# A minibinder against a Nocardiaceae phage zinc finger protein

A lone phenylalanine stood out on a helix rich in arginine and lysine in the target, a DNA-binding phage zinc finger domain-containing protein from Nocardiaceae. All structures and outcomes below came from computational prediction, not measurement, and real binding may differ.

Target sequence: MQNLQDVMDHDSALTVSCRDCGAAEGDPCTAPDRNGIRHPLTRFPAHPKRIKRAARIARLQAFDAERAAARAEAGQ

Starting binder, 73 residues: SSSSLSDDEIEELEDIAEVALKKGATRAEVKAYYKAWKRRNRGAEADSESDDAIDRKVGKVLEKVKEDIARRS

Co-folded model of the target and the binder:
Amino acid sequence: MQNLQDVMDHDSALTVSCRDCGAAEGDPCTAPDRNGIRHPLTRFPAHPKRIKRAARIARLQAFDAERAAARAEAGQ
Amino acid sequence: SSSSLSDDEIEELEDIAEVALKKGATRAEVKAYYKAWKRRNRGAEADSESDDAIDRKVGKVLEKVKEDIARRS
Repeated sequence: MQNLQDVMDHDSALTVSCRDCGAAEGDPCTAPDRNGIRHPLTRFPAHPKRIKRAARIARLQAFDAERAAARAEAGQ
Repeated sequence: SSSSLSDDEIEELEDIAEVALKKGATRAEVKAYYKAWKRRNRGAEADSESDDAIDRKVGKVLEKVKEDIARRS
């Protein structure tokens, strides 16, 4: 059962790669089953560190926009 | 708690390096970007870390991130 936060976390995680399972941008996180075959995560929206990275990168992008705005103002 | 501040700072710099390297940034540009980010988030206390310590951390993280990117290509 997914809630709204899980959907948001899943969508945000897709914007970055995952260093835990190797998923590329746009690909869901995977985990091996008991036979070693990899399947998308079903119980969690993404690996925790991937979710953390996605949130931080969004904050960095906002910071970049602030710096660009400040640079443009100062350059005038 | 059991988590370390240095782990969070390393992850932070890894994210900064990833974004910057995708744009073709140099090591010096990554260092400057990291210092600006720290000043925004920590204010005056951001200056407690020496320039030498920052440079070493940036170098180690850039090497790790470049290896990670190469492994995926």

The binder's first helix faced the target's basic residues, and its second covered that phenylalanine, F63. Each trial edited the parent sequence, the best design so far, and edits were kept only where stated. Edited residues belong to the binder and their contact partners to the target.

## E11I, E14P, I16T and K22P

In the first helix, E11, E14 and K22 formed salt bridges with the target's K52, R19 and E25, respectively, while I16 touched L60. The predicted affinity conferred by these edits fell far below the parent's. No reliable pose emerged, plausibly because two prolines disrupted the helix.

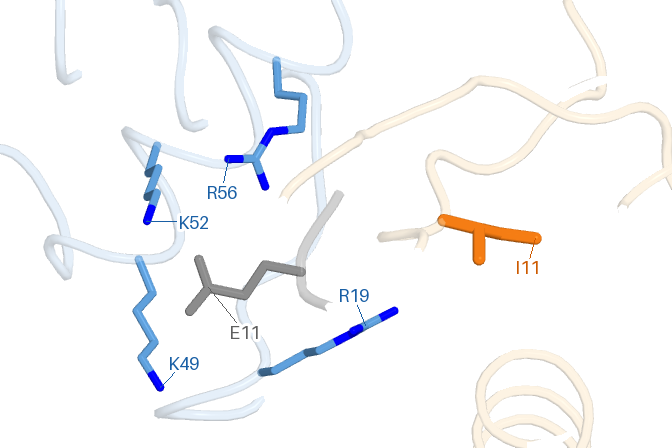
E11I overlaid on the parent's pose near R19, K49, K52 and R56, with the old side chain gray, the new one orange and target residues blue. In every panel, a dashed line is a polar contact in that particular model; the text counts only contacts that most of the models share.

## E18Q, A36F, W37Y and R40K

E18 paired with R19 and R53. A36, W37 and R40 surrounded F63, with W37 also touching R59 and L60, and R40 pairing with E66. Versus the parent, the variant was predicted to bind far worse. Its placement was uncertain; lost charge or crowding around F63 could have been responsible.

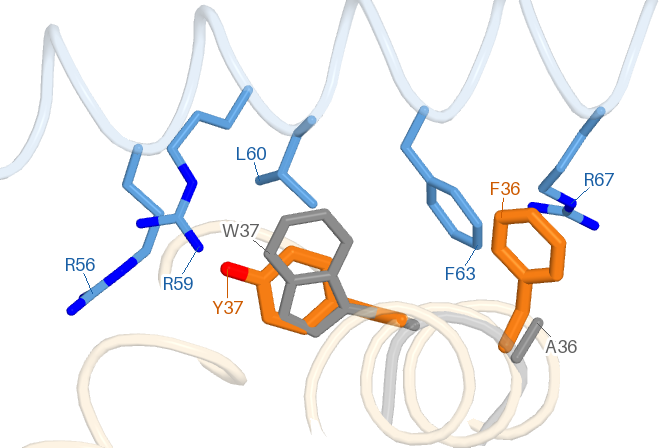
W37Y and A36F overlaid on the parent's pose near R59, L60 and F63.

## D8Y and D15W

D8 paired with K52, while D15 bridged R53 and R56 and touched I57. Following these edits, the modelled complex was far less stable. It had no dependable pose, perhaps because bulky aromatics could not replace acids against a positive surface.

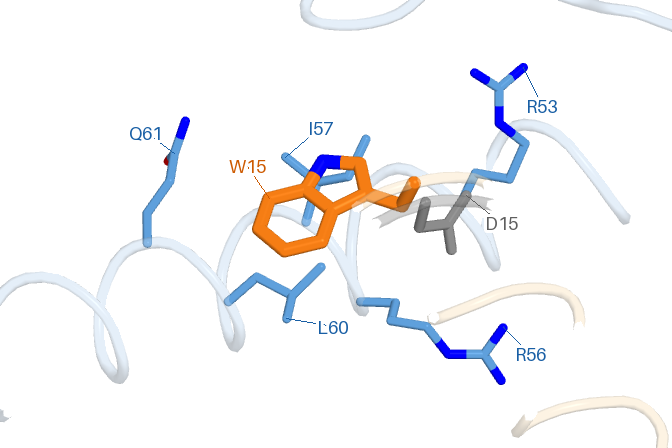
D15W overlaid on the parent's pose near R53, R56 and I57.

## W37K

W37, in the second helix, lay against R59, L60 and F63. According to the prediction, the variant bound worse than the parent. No clear pose resulted. Lysine probably gave up the ring's broad packing while bringing positive charge near R59.

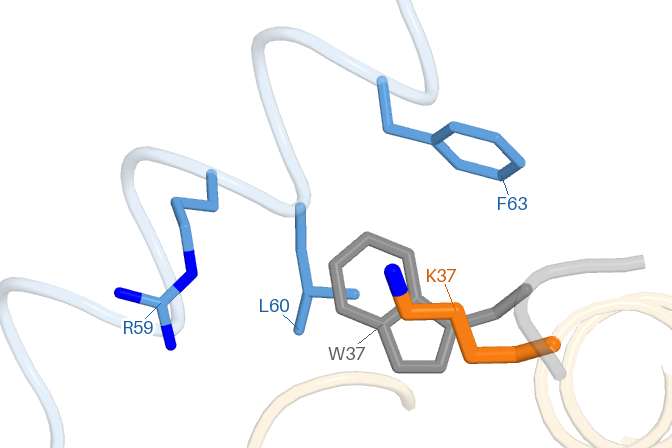
W37K beside the target's R59, L60 and F63.

## E14D, D15S, R40L and D68L

E14 paired with R19, D15 with R53 and R56, and R40 with E66; D68 had no lasting partner. Predicted binding by the variant trailed the parent's badly. The pose was unresolved, though removing the charges at 15 and 40 was a plausible cause.

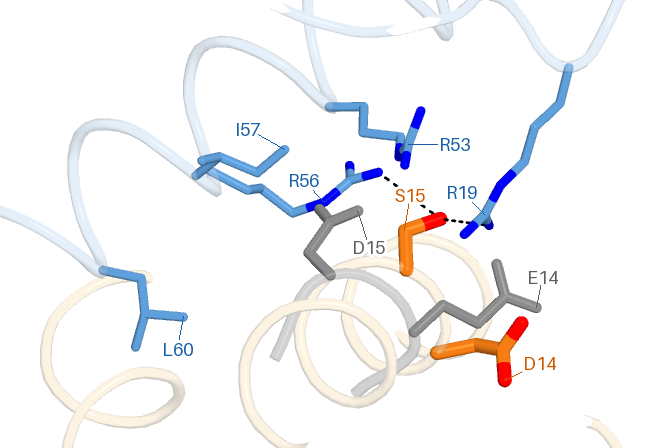
D15S and E14D near the target's R19, R53 and R56.

## E18D and K23I

E18 bridged R19 and R53, and K23 paired with D64. Judged against the parent, these edits greatly diminished predicted binding. The model found no convincing pose. The shorter aspartate may have fallen short of the arginines, and isoleucine could not pair with D64.

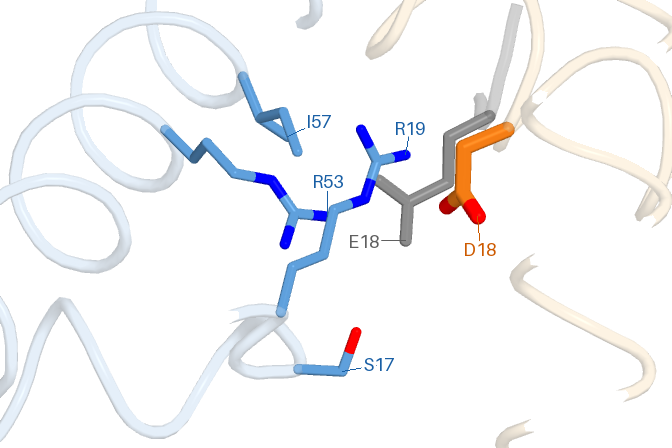
E18D overlaid on the parent's pose near R19 and R53.

## E14Q and Y33F

E14 paired with R19. Y33 hydrogen-bonded to the backbone of L60 and touched F63, D64 and R67. The predicted affinity conferred by the pair exceeded the parent's, and both were kept. Q14 rested against R19, F33 packed against all four of the tyrosine's partners, and the binder's V19 gained contact with Q61. The patch may have preferred a nonpolar ring, though neither edit was tested alone.

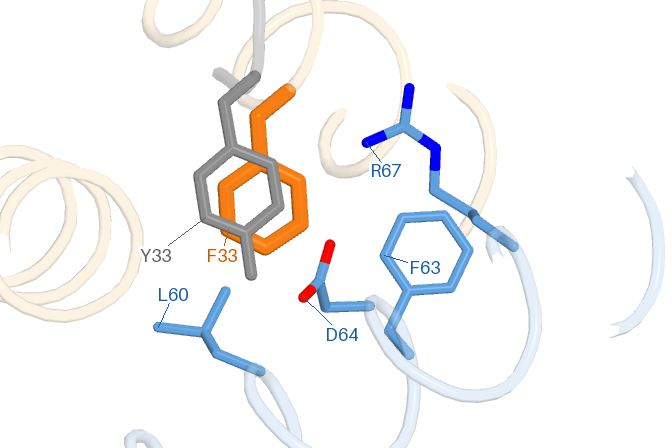
Y33F beside the target's L60, F63, D64 and R67.

## D7E, I16V, E67A and D68E

I16 touched L60, while the other three had no lasting partners. Versus the parent, the variant was predicted to bind better, and all four edits were carried forward. E7 now paired with K49 and E68 with R19; V16 still touched L60, and A67 remained unengaged. The longer glutamates probably reached charges that the aspartates had missed, although no single edit could be credited.

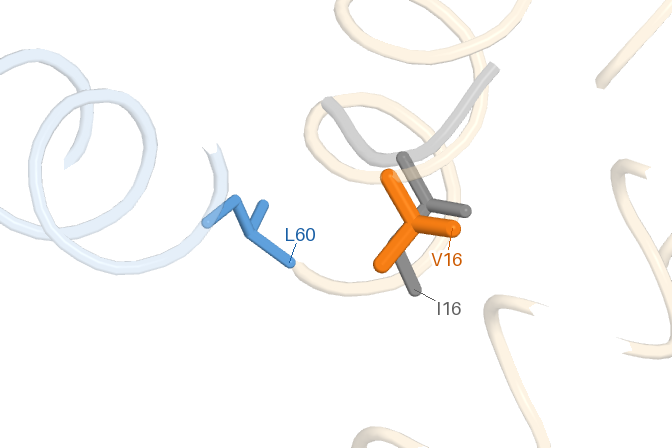
I16V beside the target's L60.

## D8M, E12Q, Q14H and R40E

D8 now bridged K52 and R56, E12 touched R56, Q14 touched R19, and R40 met F63 and E66. Following these edits, the computed complex was much less stable. Q12 kept its contact and H14 hydrogen-bonded to R19, but M8 disengaged and E40 retained only F63. The binder's E7 and E11 also lost K49, and E18 lost R19, suggesting that the charge network had loosened.

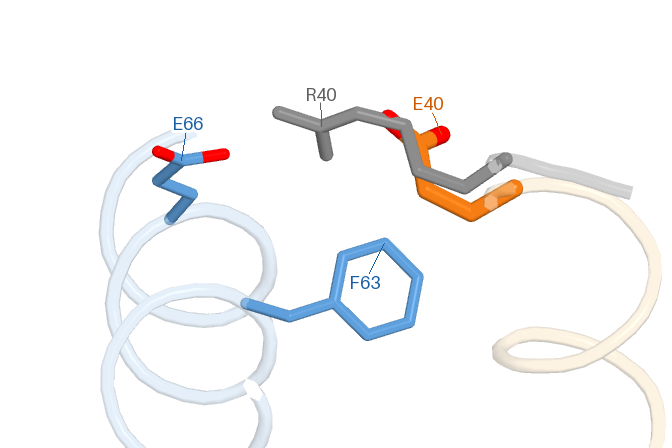
R40E beside the target's F63 and E66.

## E11D

E11 by now paired with K49. According to the prediction, the variant bound about as well as the parent. D11 only grazed K49 and R56, suggesting that this salt bridge contributed little.

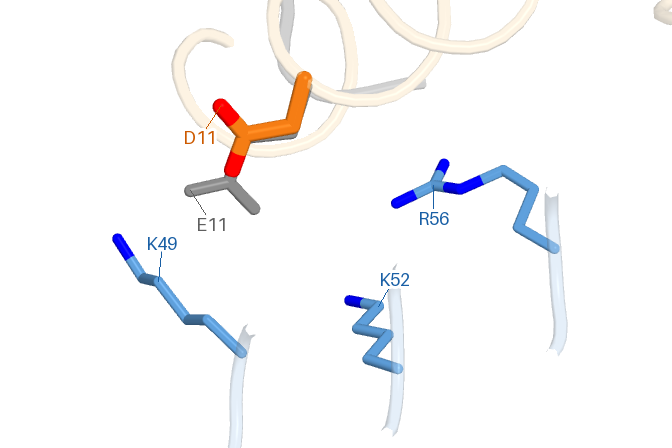
E11D near the target's K49, K52 and R56.

## E11K and E18R

E11 paired with K49, and E18 with R19 and R53. Predicted binding by the variant fell far short of the parent's. No trustworthy pose emerged, probably because both reversals set positive charges against a positive surface.

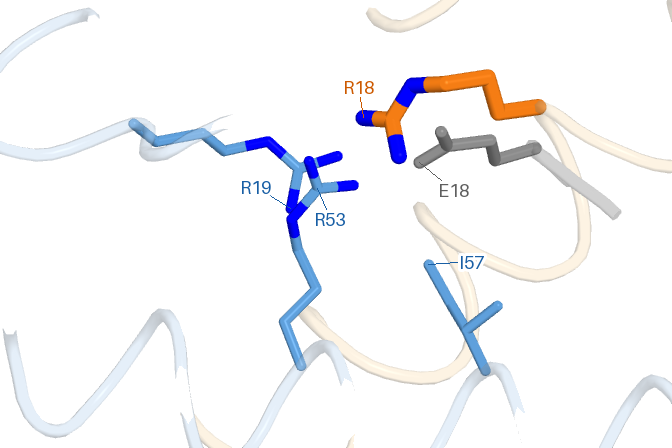
E18R overlaid on the parent's pose near R19, R53 and I57.

## E11Q, D15F, E18V and R40K

All four original residues formed salt bridges: E11 with K49, D15 now with R19 and R56, E18 with R19 and R53, and R40 with E66. Judged against the parent, the edits sharply reduced predicted binding. The binder could not be placed reliably, plausibly because its first helix had lost three acids.

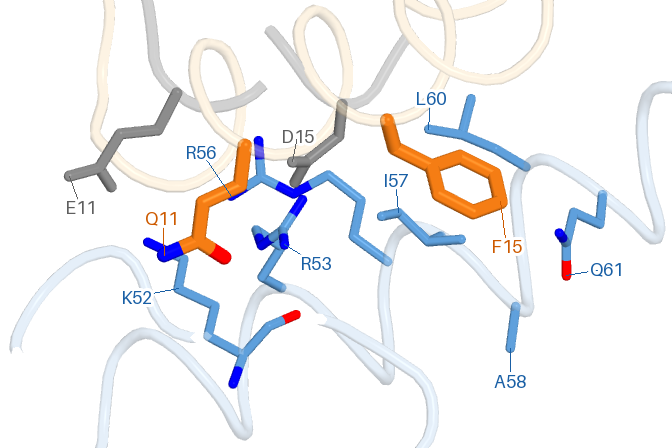
D15F and E11Q overlaid on the parent's pose near K52, R53, R56 and I57.

## E12L, D15Q, E18R and A36G

E12 touched R56, D15 and E18 engaged the arginine cluster, and A36 touched F63. The predicted affinity conferred by these edits lay far below the parent's. The pose was uncertain. Lost acids were a likely cause, and glycine may also have weakened the second helix.

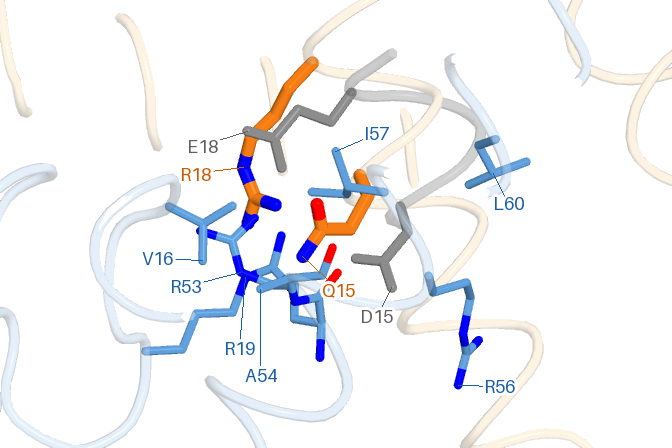
D15Q and E18R overlaid on the parent's pose near R19, R53 and R56.

## S4D

S4 sat in the N-terminal loop without a lasting partner. Versus the parent, the variant was predicted to bind about equally well. D4 found no partner either, so its charge was probably too remote to matter.

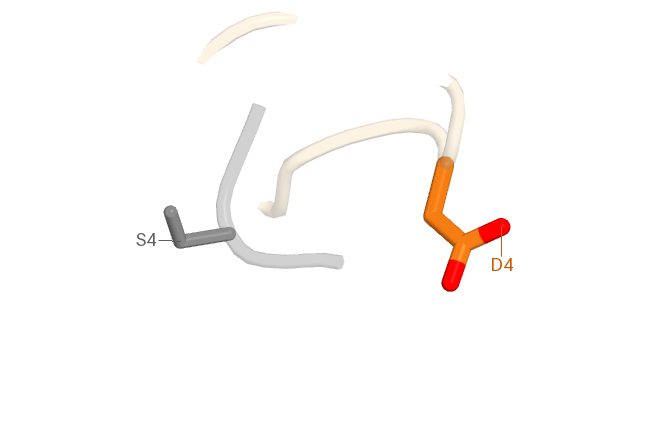
S4D with the old binder overlaid on the new pose and no target residue close enough to draw.

## E11L

This edit replaced E11, partner of K49, with a nonpolar residue. Following it, the modelled complex was about as stable as the parent's. L11 merely brushed R19 and R56, and the binder's E7 also lost K49, again suggesting that pairing with this lysine was dispensable.

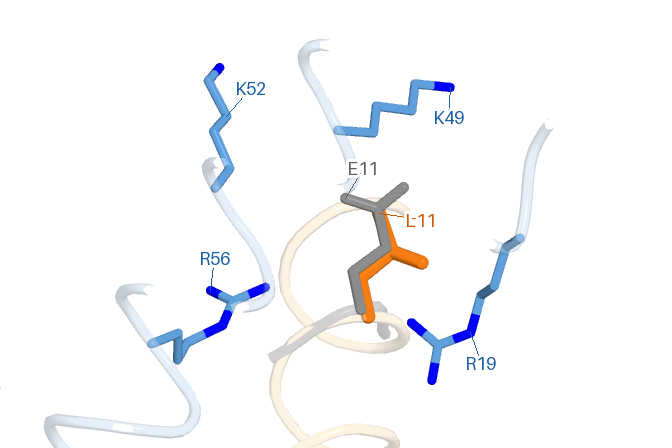
E11L near the target's R19, K49, K52 and R56.

## D15N

D15 bridged R19 and R56 and lay against R53 and I57. According to the prediction, the variant bound far worse than the parent. N15 retained only I57, and the binder's E7 and D8 lost their salt bridges too. Since asparagine is nearly the same size, the charge at 15 probably anchored this helix, consistent with the earlier variants there.

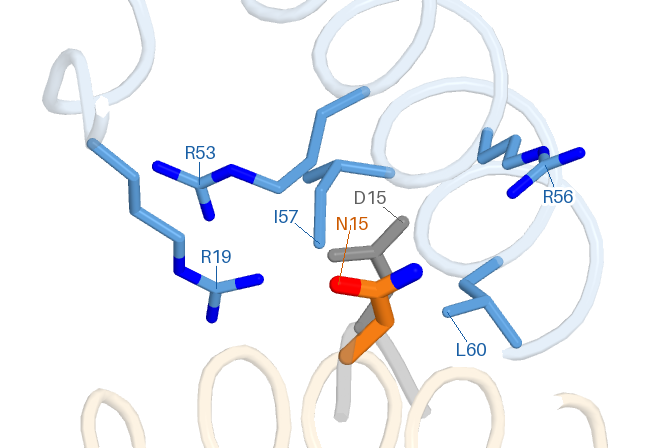
D15N among the target's R19, R53, R56 and I57.

## E12P and E18N

E12 touched R56, and E18 bridged R19 and R53. Predicted binding by the variant lagged far behind the parent's. P12 still touched R56, but N18 disengaged. Elsewhere on the binder, D8 lost its salt bridges, E11 switched from K49 to R56, and K23 gained packing with D64. Helix distortion, lost charge or both could have been responsible.

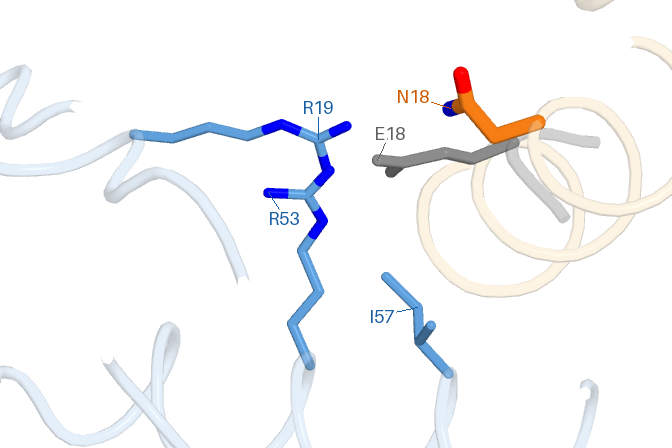
E18N near the target's R19, R53 and I57.

## E11I and E18A

E11 paired with K49, and E18 with R19 and R53. Judged against the parent, the edits diminished predicted binding. I11 only skimmed R19 and R56, and A18 scarcely reached R53; the binder's D8 lost K52 and Q14 lost R19. Position 11 had tolerated leucine, making E18A the likelier cause.

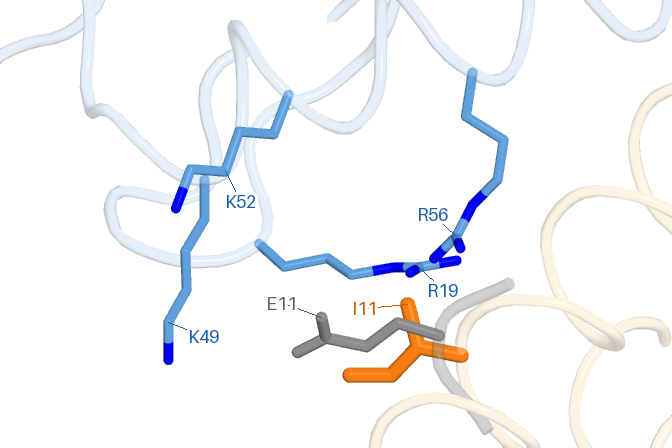
E11I near the target's R19, K49, K52 and R56.

## R72E

R72, in the fourth helix, by now sat near the similarly charged R53. The predicted affinity conferred by R72E exceeded the parent's, and the edit was kept. E72 hydrogen-bonded to S17, and the reversal probably also relieved repulsion from R53.

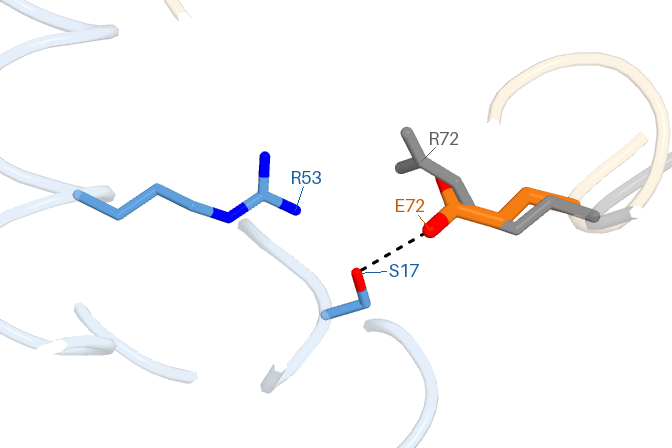
R72E near the target's S17 and R53.

## The final design

The best design combined D7E, E14Q, I16V, Y33F, E67A, D68E and R72E. It had a confidently modelled interface and was predicted to bind far better than the starting binder.

Final sequence: SSSSLSEDEIEELQDVAEVALKKGATRAEVKAFYKAWKRRNRGAEADSESDDAIDRKVGKVLEKVKAEIARES

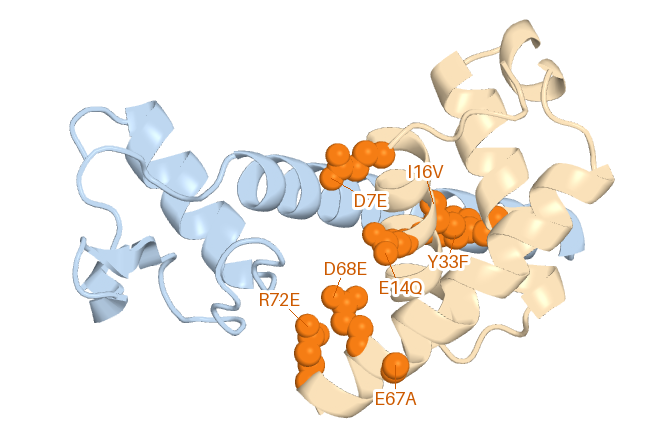
The final complex, with the target pale blue, the binder pale orange and side chains changed from the start as orange spheres.

## What the target wants

The predictions favored acids facing the target's R19, R53 and R56. Aspartate at binder position 15 had the clearest support; glutamate at 18 also appeared important, although it was never edited alone. Glutamate was preferred over arginine at 72, and D8 and E68 supplied further salt bridges. Positions 4 and 11 tolerated the single edits tried.

Around the target's I57, L60 and F63, the favored design packed the binder's V16, V19, F33, A36 and especially W37. Its K23 and R40 matched the target's acidic D64 and E66. The predictions argued against neutralizing 15 or 18, placing positive charge near the target's arginines and replacing W37 with lysine, and, less directly, against prolines in the first helix.